User: Which surface of the target, a DUF6429 domain-containing protein from Pseudomonadota, does this nanobody cover?

Target: MGDPEIDVDLIDEAVLALMFLTLQREDRQLPIWRAWKSFDWAAMGRLHEKDLILDPVGKAKSVVITEEGRRRSEAAFYRLFACREESQATSEG

Starting nanobody: EVQLVESGGGLVQPGGSLRLSCTTSTSLSRIYLVGWYRQAPGKQRELVASIFNTGETFYADSMKGRFTISRDNARNTVFLEMNNLTTEDTAVYYCNAIVLDKDRYLPYYWGQGTQVTVSS

Predicted complex (target, then binder):
Amino acid sequence: MGDPEIDVDLIDEAVLALMFLTLQREDRQLPIWRAWKSFDWAAMGRLHEKDLILDPVGKAKSVVITEEGRRRSEAAFYRLFACREESQATSEG
Amino acid sequence: EVQLVESGGGLVQPGGSLRLSCTTSTSLSRIYLVGWYRQAPGKQRELVASIFNTGETFYADSMKGRFTISRDNARNTVFLEMNNLTTEDTAVYYCNAIVLDKDRYLPYYWGQGTQVTVSS
């Protein structure tokens, strides 16, 4: 019996999707977004390497998310969790 | 501490153009985000456009297509090019810079503002 190989990019996508739920503006006058960072540290590090979040190391409970990170967090959230009434895609082709 | 010096404001006729400049006292590489804001008399200050250290830009919906923000890292300067101006663009325009700081709330700084007046 072999264990399945784990795709860490999918883990990172799931984490980023959940971060979307925690998005908040730093201030109503500033276009700076933060998200909570209480997730697996390896995933947080990879998200930082991908320029999706700023450096997660520090005392704050949240991290600044980049504009690309914010866009991808929203996209990932709806891709993973939105109800799909047209999801009867055929993979037999 | 970061100081911001705005320039380029003035009086212009409707349909005209202006280019505002914001020069920072520190390297733009230490500044995460530079933004232009404006405040008309009796109104709240509102975001016009911003540019990230990556060069990515954001525009308020009402300014799309007429205003362009850009940066010159060598001169530590961020520009706002404003085209097809109308009297509703009359305001004091402010530069704002947000500095990178991994350990706390991002510190930010405001310039003194420059007046833009659109009048025939």

Model: It covers a largely nonpolar patch formed by target loop residues L30, P31, I32 and L54 and strand residue V64, bordered by E67 on a helix. All structures and binding effects here are computed, and none of these binders has been made or tested. Numbering runs sequentially along each chain and follows no antibody scheme.

User: Are the binder substitutions L33M, F52H and Y105T likely to strengthen binding? L33 rests on target P31 and I32, F52 meets target E67, and Y105 grazes target E26.

Model: No, they are predicted to be neutral, so the starting design remains the current lead. M33 lies against target L30 and I32, H52 has no stable partner, and T105 brushes target R34. The shifts in contact may roughly cancel.

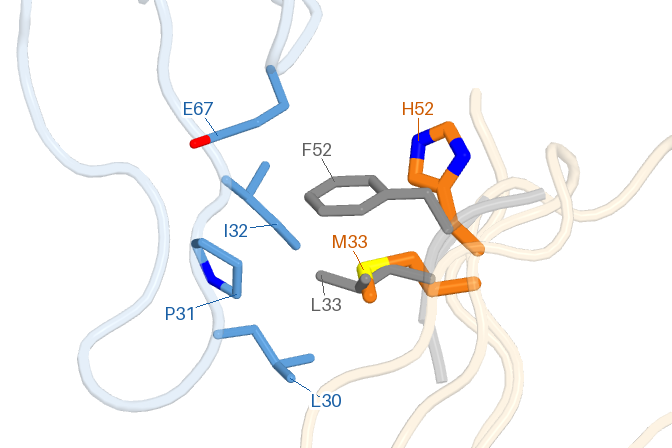
L33M and F52H near target L30, P31, I32 and E67, with old side chains gray, new ones orange and target residues blue. These views use one predicted model apiece and draw its polar contacts as dashes; the text counts only contacts that most of the models share.

User: Rate Y105S, L106Y and Y108F together as positive, negative or null for affinity. In CDR3, Y105 grazes target E26, L106 sits on target V64, and Y108 on target L30.

Model: Negative, by prediction. The variant cannot be placed reliably on the target, so contacts offer no explanation.

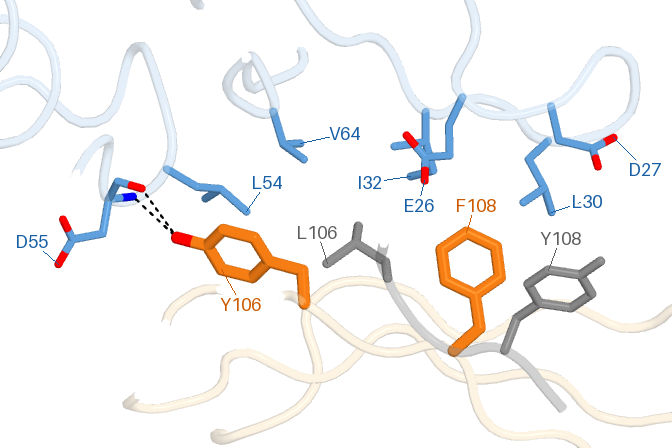
L106Y and Y108F near target E26, D27, L30 and V64.

User: In which direction does E56R push binding? In CDR2, E56 lies against target E67 and forms a salt bridge with target R71.

Model: Downward, in the prediction. The variant's position is uncertain, so whether the lost salt bridge matters is unresolved.

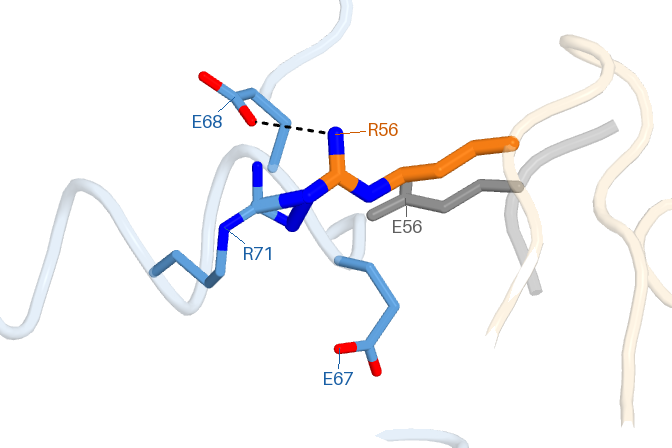
E56R near target E67, E68 and R71.

User: Is the F58Y variant likely to gain or lose affinity? F58, in CDR2, has no lasting contact with the target.

Model: Likely neither; predicted affinity holds, and the current lead stays. Y58 reaches target P31, apparently to little benefit.

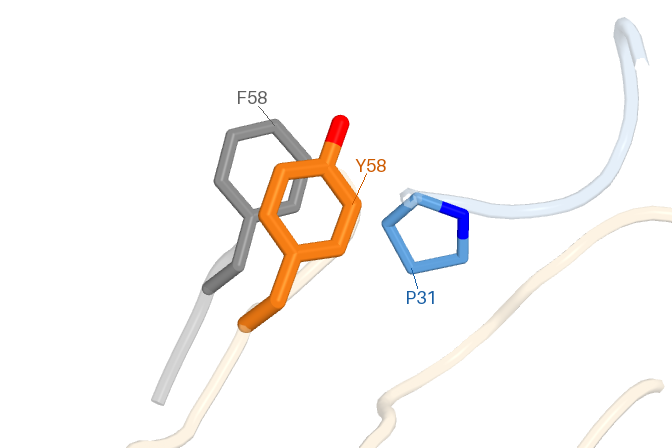
F58Y beside target P31.

User: Are Y32F, E56R and T57R together likely to strengthen binding? Y32, in CDR1, covers target I32, L54 and V64, E56 meets target E67 and R71, and T57 has no stable partner.

Model: Yes, the predicted gain is large, and this becomes the current lead. F32 rests on target I32 and L54, R56 touches target P31 and forms a salt bridge with target E67, and R57 stays unengaged. In the framework, binder L47 replaces Y37 as the hydrogen-bond partner of target Q29. Removing a hydroxyl may suit the nonpolar patch, but no single substitution can take the credit. Since E56R alone is unfavorable, its companions appear to matter.

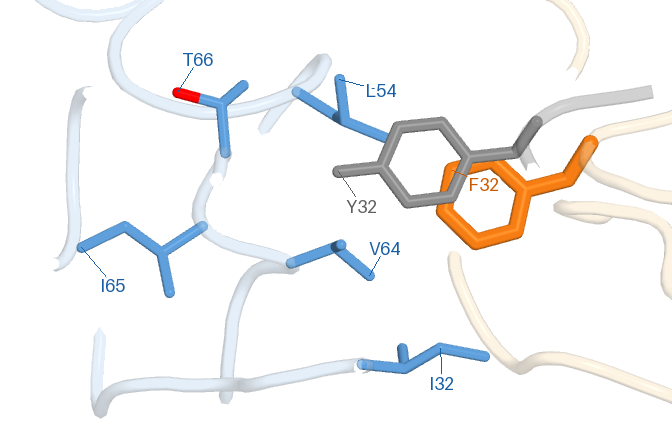
Y32F among target I32, L54 and V64.

User: Rate S50V, D103Y and R104Y on this new lead. S50 skims target L30, and D103 makes backbone hydrogen bonds with target K59 and A60. R104 has a salt bridge to target D55 and hydrogen bonds to target R34 and V57.

Model: Strongly negative for predicted affinity. V50 settles on target L30, but Y103 loses its hold and Y104 only brushes target R34 and D55. Two adjacent bulky rings may pull CDR3 away from its polar partners.

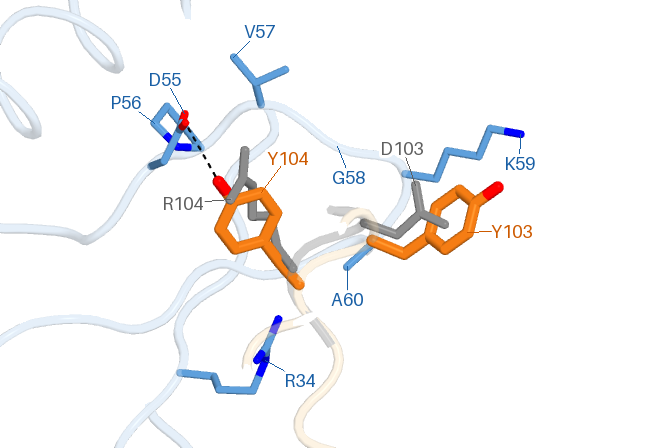
R104Y and D103Y near target R34, D55, K59 and A60.

User: Which way does R104G alone push binding? It removes the side chain that reaches target D55 and V57.

Model: Upward, by prediction, and it joins the current lead. G104 keeps the backbone hydrogen bond to target R34 while giving up the salt bridge. Glycine allows backbone angles that other residues resist, so it may let the loop sit with less strain, and an exposed salt bridge is often worth little.

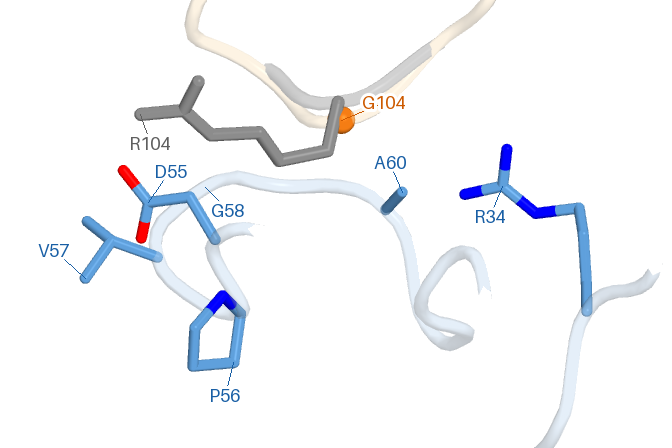
R104G near target R34, D55 and V57.

User: Assess whether L33P, F58Y and P107I gain or lose affinity. L33 now lies on target L30 and I32, F58 on target L30 and P31, and P107 has no regular partner.

Model: They are expected to gain affinity, and all three enter the current lead. P33 only skims target L30 and I32, Y58 rests on target P31, and I107 remains unengaged, while binder F52 regains a contact with target I32. Proline might stiffen CDR1 usefully, but the contacts do not clearly explain the gain.

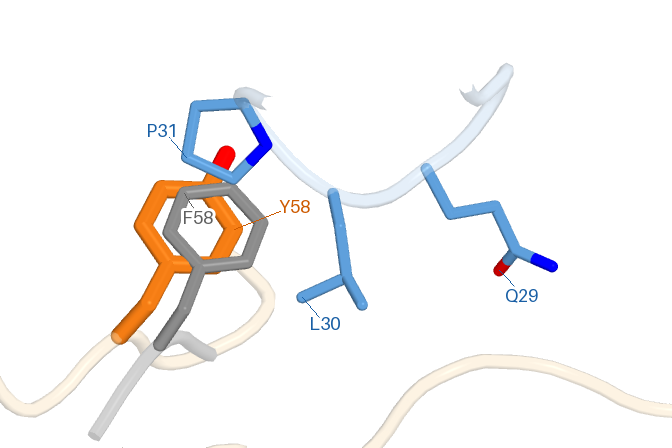
F58Y beside target Q29, L30 and P31.

User: Is R56H likely to strengthen binding? R56 lies against target E67 in a salt bridge.

Model: No, it is predicted to be neutral, and R56 stays. H56 hardly reaches target E67, which suggests that the salt bridge contributes little.

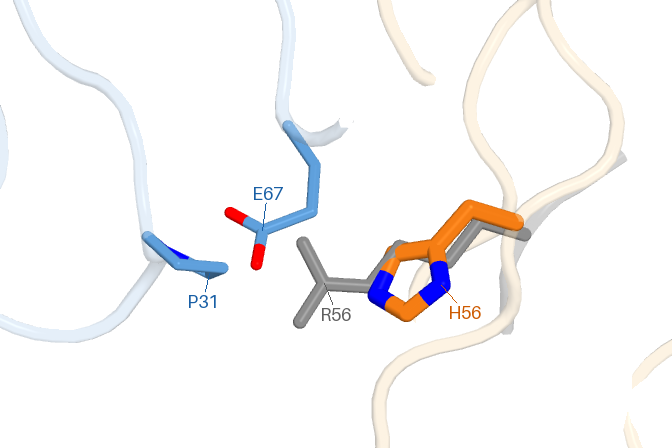
R56H near target P31 and E67.

User: How would you rate L106F for affinity? L106 sits against target E26 and V64.

Model: Negative, with a large predicted loss. F106 keeps both partners and adds target I32, but binder F32 loses target V64 and binder L100 loses target D55. The larger ring probably crowds its neighbors out of a space that leucine fits.

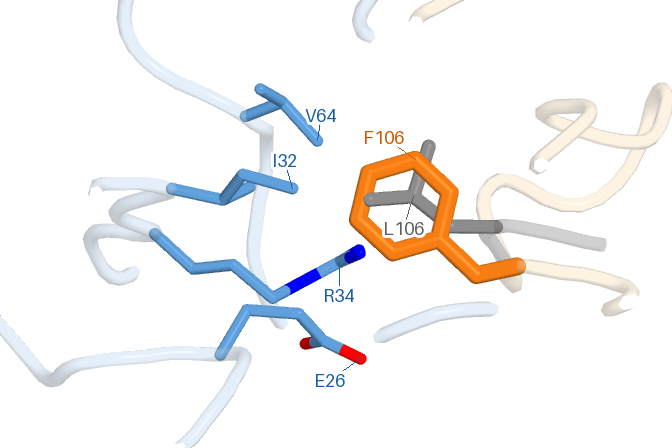
L106F among target E26, I32, R34 and V64.

User: In which direction do F32R, R56S and Y105I push binding? F32 covers target I32, L54 and V64, R56 pairs with target E67, and Y105 rests on target A60.

Model: Sharply downward, as modelled. R32 forms a salt bridge with target D51 and keeps target L54, but leaves the other two nonpolar partners. S56 has no stable contact, and I105 grazes target A60. Putting a charge on the nonpolar patch is a plausible cause, though it is not isolated here.

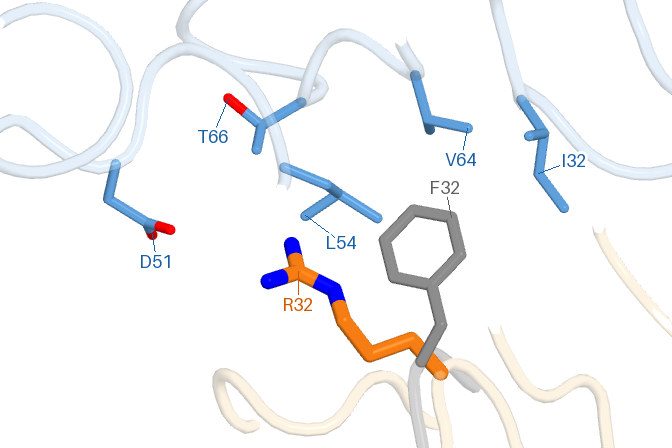
F32R near target I32, D51, L54 and V64.

User: Is a variant with K102T, D103Y and Y108R likely to gain or lose affinity? K102 skims target V57 and G58, D103 bonds to the backbone of target K59 and A60, and Y108 now hydrogen-bonds to target D27.

Model: It is expected to lose affinity. T102 and Y103 keep the same contacts, and R108 forms a salt bridge with target D27, so the contacts leave the loss unexplained.

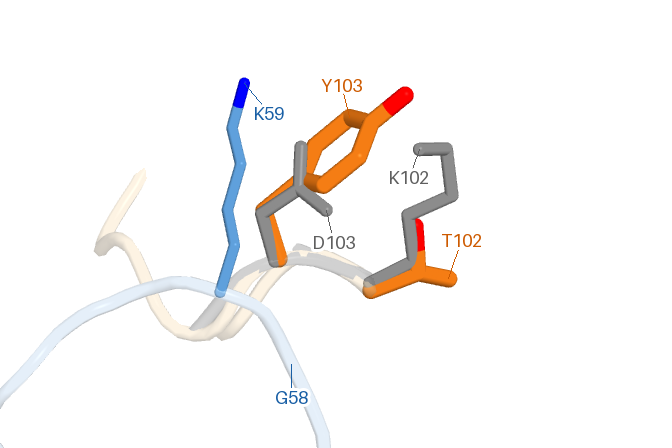
D103Y and K102T beside target G58 and K59.

User: Is R56N, which replaces the arginine paired with target E67, likely to strengthen binding?

Model: No, the prediction is neutral, and the current lead stands. N56 makes no lasting contact, again implying that this charge pair is dispensable.

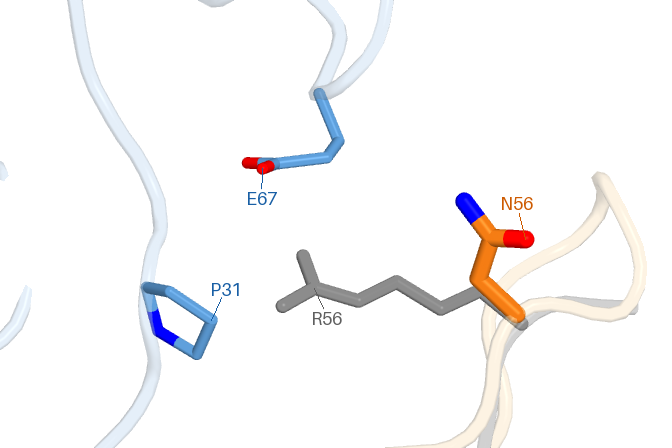
R56N near target P31 and E67.

User: Rate Y58H, D103A and Y105Q. Y58 lies on target P31, D103 leans on target K59 alongside its backbone bonds, and Y105 meets target A60.

Model: Negative for computed affinity. H58 still meets target P31, and A103 keeps the backbone bonds but no longer leans on target K59. Q105 leaves target A60 and just brushes target R34. Thinner packing at several points may add up.

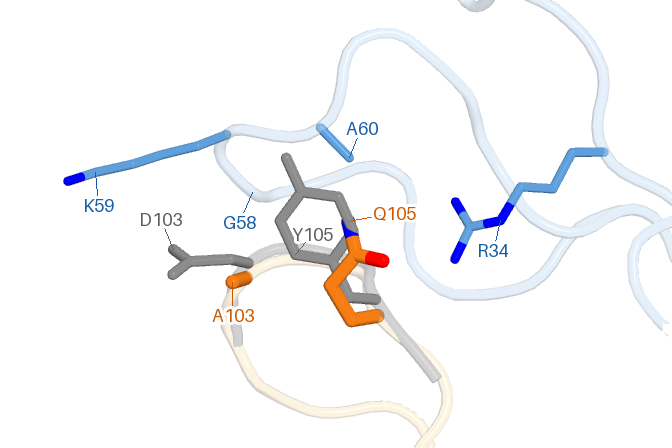
D103A and Y105Q near target R34, K59 and A60.

User: Which way do P33D, I98F and Y108L push binding? P33 and I98 both lightly touch target L30 and I32, and Y108 hydrogen-bonds to target D27.

Model: Steeply downward, by prediction, with no dependable binding arrangement. Charge or extra bulk beside the nonpolar loop could be responsible, as could leucine's lack of a hydroxyl, but these remain guesses.

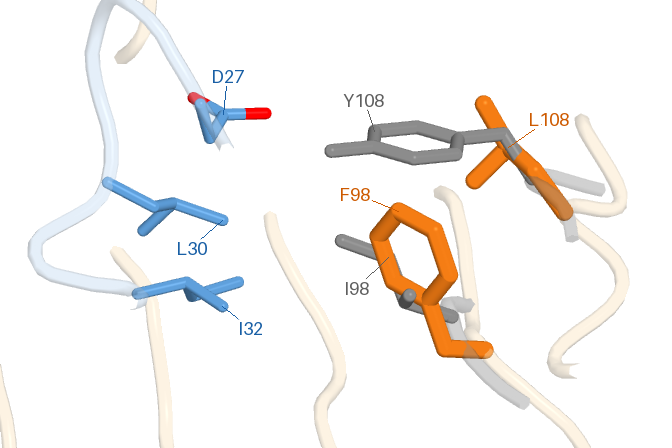
I98F and Y108L, overlaid on the current lead's pose, near target D27, L30 and I32.

User: Assess whether Y58T gains or loses affinity. The Y58 ring rests on target P31.

Model: It is predicted to lose affinity. T58 still touches target P31, but aromatic rings stack well against proline, and a small branched side chain probably covers it less fully.

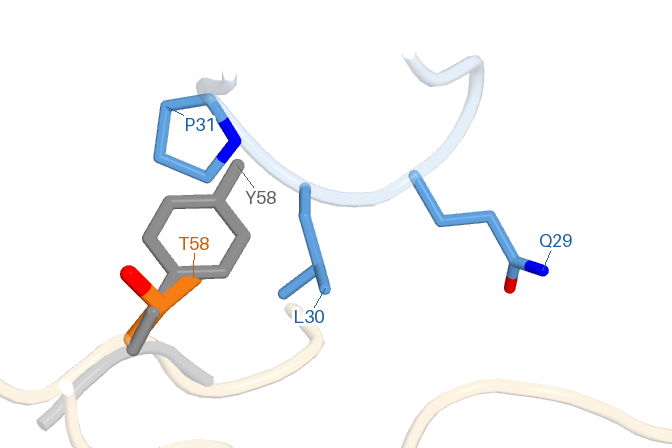
Y58T beside target Q29, L30 and P31.

User: Are G104S, Y105K and Y108V likely to strengthen binding? The G104 backbone bonds to target R34, Y105 meets target A60, and Y108 bonds to target D27.

Model: No, they are predicted to weaken it greatly. No trustworthy placement emerges, so the cause is uncertain, though losing a glycine and two aromatic rings could reshape CDR3.

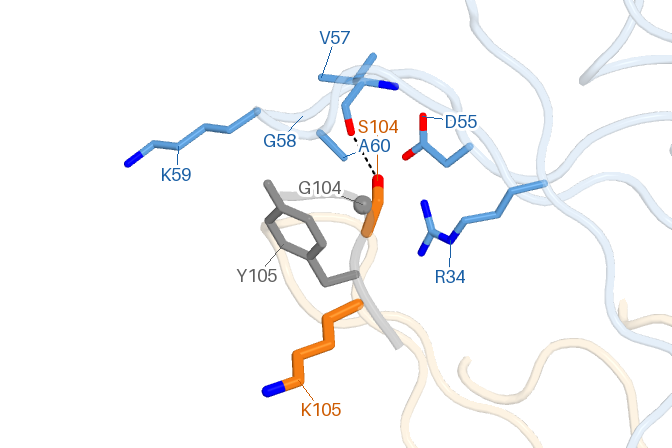
G104S and Y105K near target R34, D55, K59 and A60.

User: Rate I98M, D103I and G104Y. I98 grazes target L30 and I32, while the backbones of D103 and G104 bond to target K59, A60 and R34.

Model: Strongly negative, as computed. M98 settles on target I32, but I103 and Y104 lose those backbone bonds, and binder Y108 lets go of target D27. New packing elsewhere fails to compensate, perhaps because bulky residues distort this stretch of CDR3.

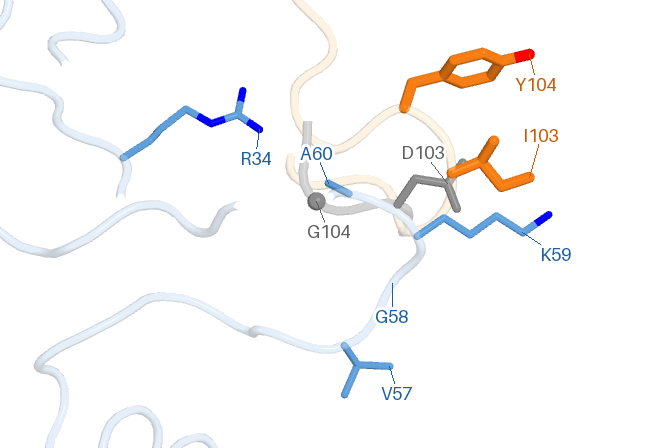
D103I and G104Y near target R34, V57, K59 and A60.

User: In which direction do R56E, R57T and G104Q push binding? R56 pairs with target E67, R57 has no stable partner, and G104 bonds to target R34.

Model: Downward, in the prediction. E56 and T57 make no lasting contact. Q104 keeps the bond to target R34 and reaches target D55 and V57, but binder L106 loses target V64, and binder K102 approaches the like charge of target K59. A shifted CDR3 or the CDR2 reversions could each explain the loss.

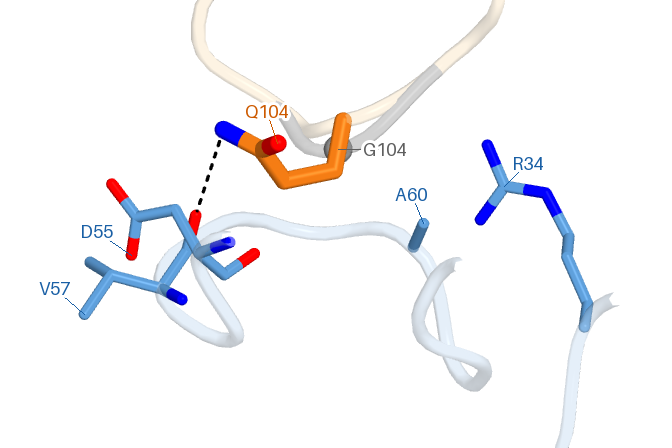
G104Q near target R34, D55, V57 and A60.

User: Which design comes out best overall?

Model: The one carrying Y32F, L33P, E56R, T57R, F58Y, R104G and P107I. It is predicted to bind far better than the start, and its interface is modelled with confidence.

Final nanobody: EVQLVESGGGLVQPGGSLRLSCTTSTSLSRIFPVGWYRQAPGKQRELVASIFNTGRRYYADSMKGRFTISRDNARNTVFLEMNNLTTEDTAVYYCNAIVLDKDGYLIYYWGQGTQVTVSS

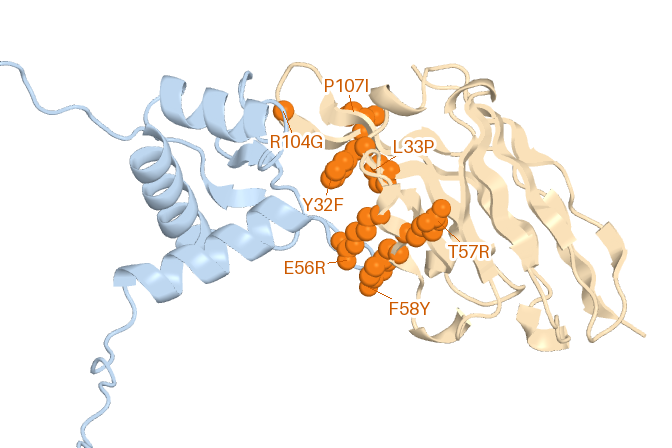
The whole final complex, with the target pale blue, the binder pale orange and side chains that differ from the start as orange spheres.

User: What does this target want from a binder?

Model: The predictions favor well-fitted nonpolar cover for its central patch. That means phenylalanine at binder position 32 over target I32, L54 and V64, leucine at 106 beside target V64, and aromatic rings at 52 and 58 against target P31.

Around that patch, they favor hydrogen bonds from the backbone of binder L47 to target Q29, D103 to target K59 and A60, and G104 to target R34, plus one from binder Y108 to target D27. Glycine is the best residue seen at 104. Binder position 56 accepts arginine, histidine or asparagine, so its salt bridge appears optional.

They disfavor phenylalanine at binder position 106 and threonine at 58. Charge at 32 or 33, bulky pairs at 103 and 104, and replacing Y108 also look risky, although that evidence comes only from combined substitutions.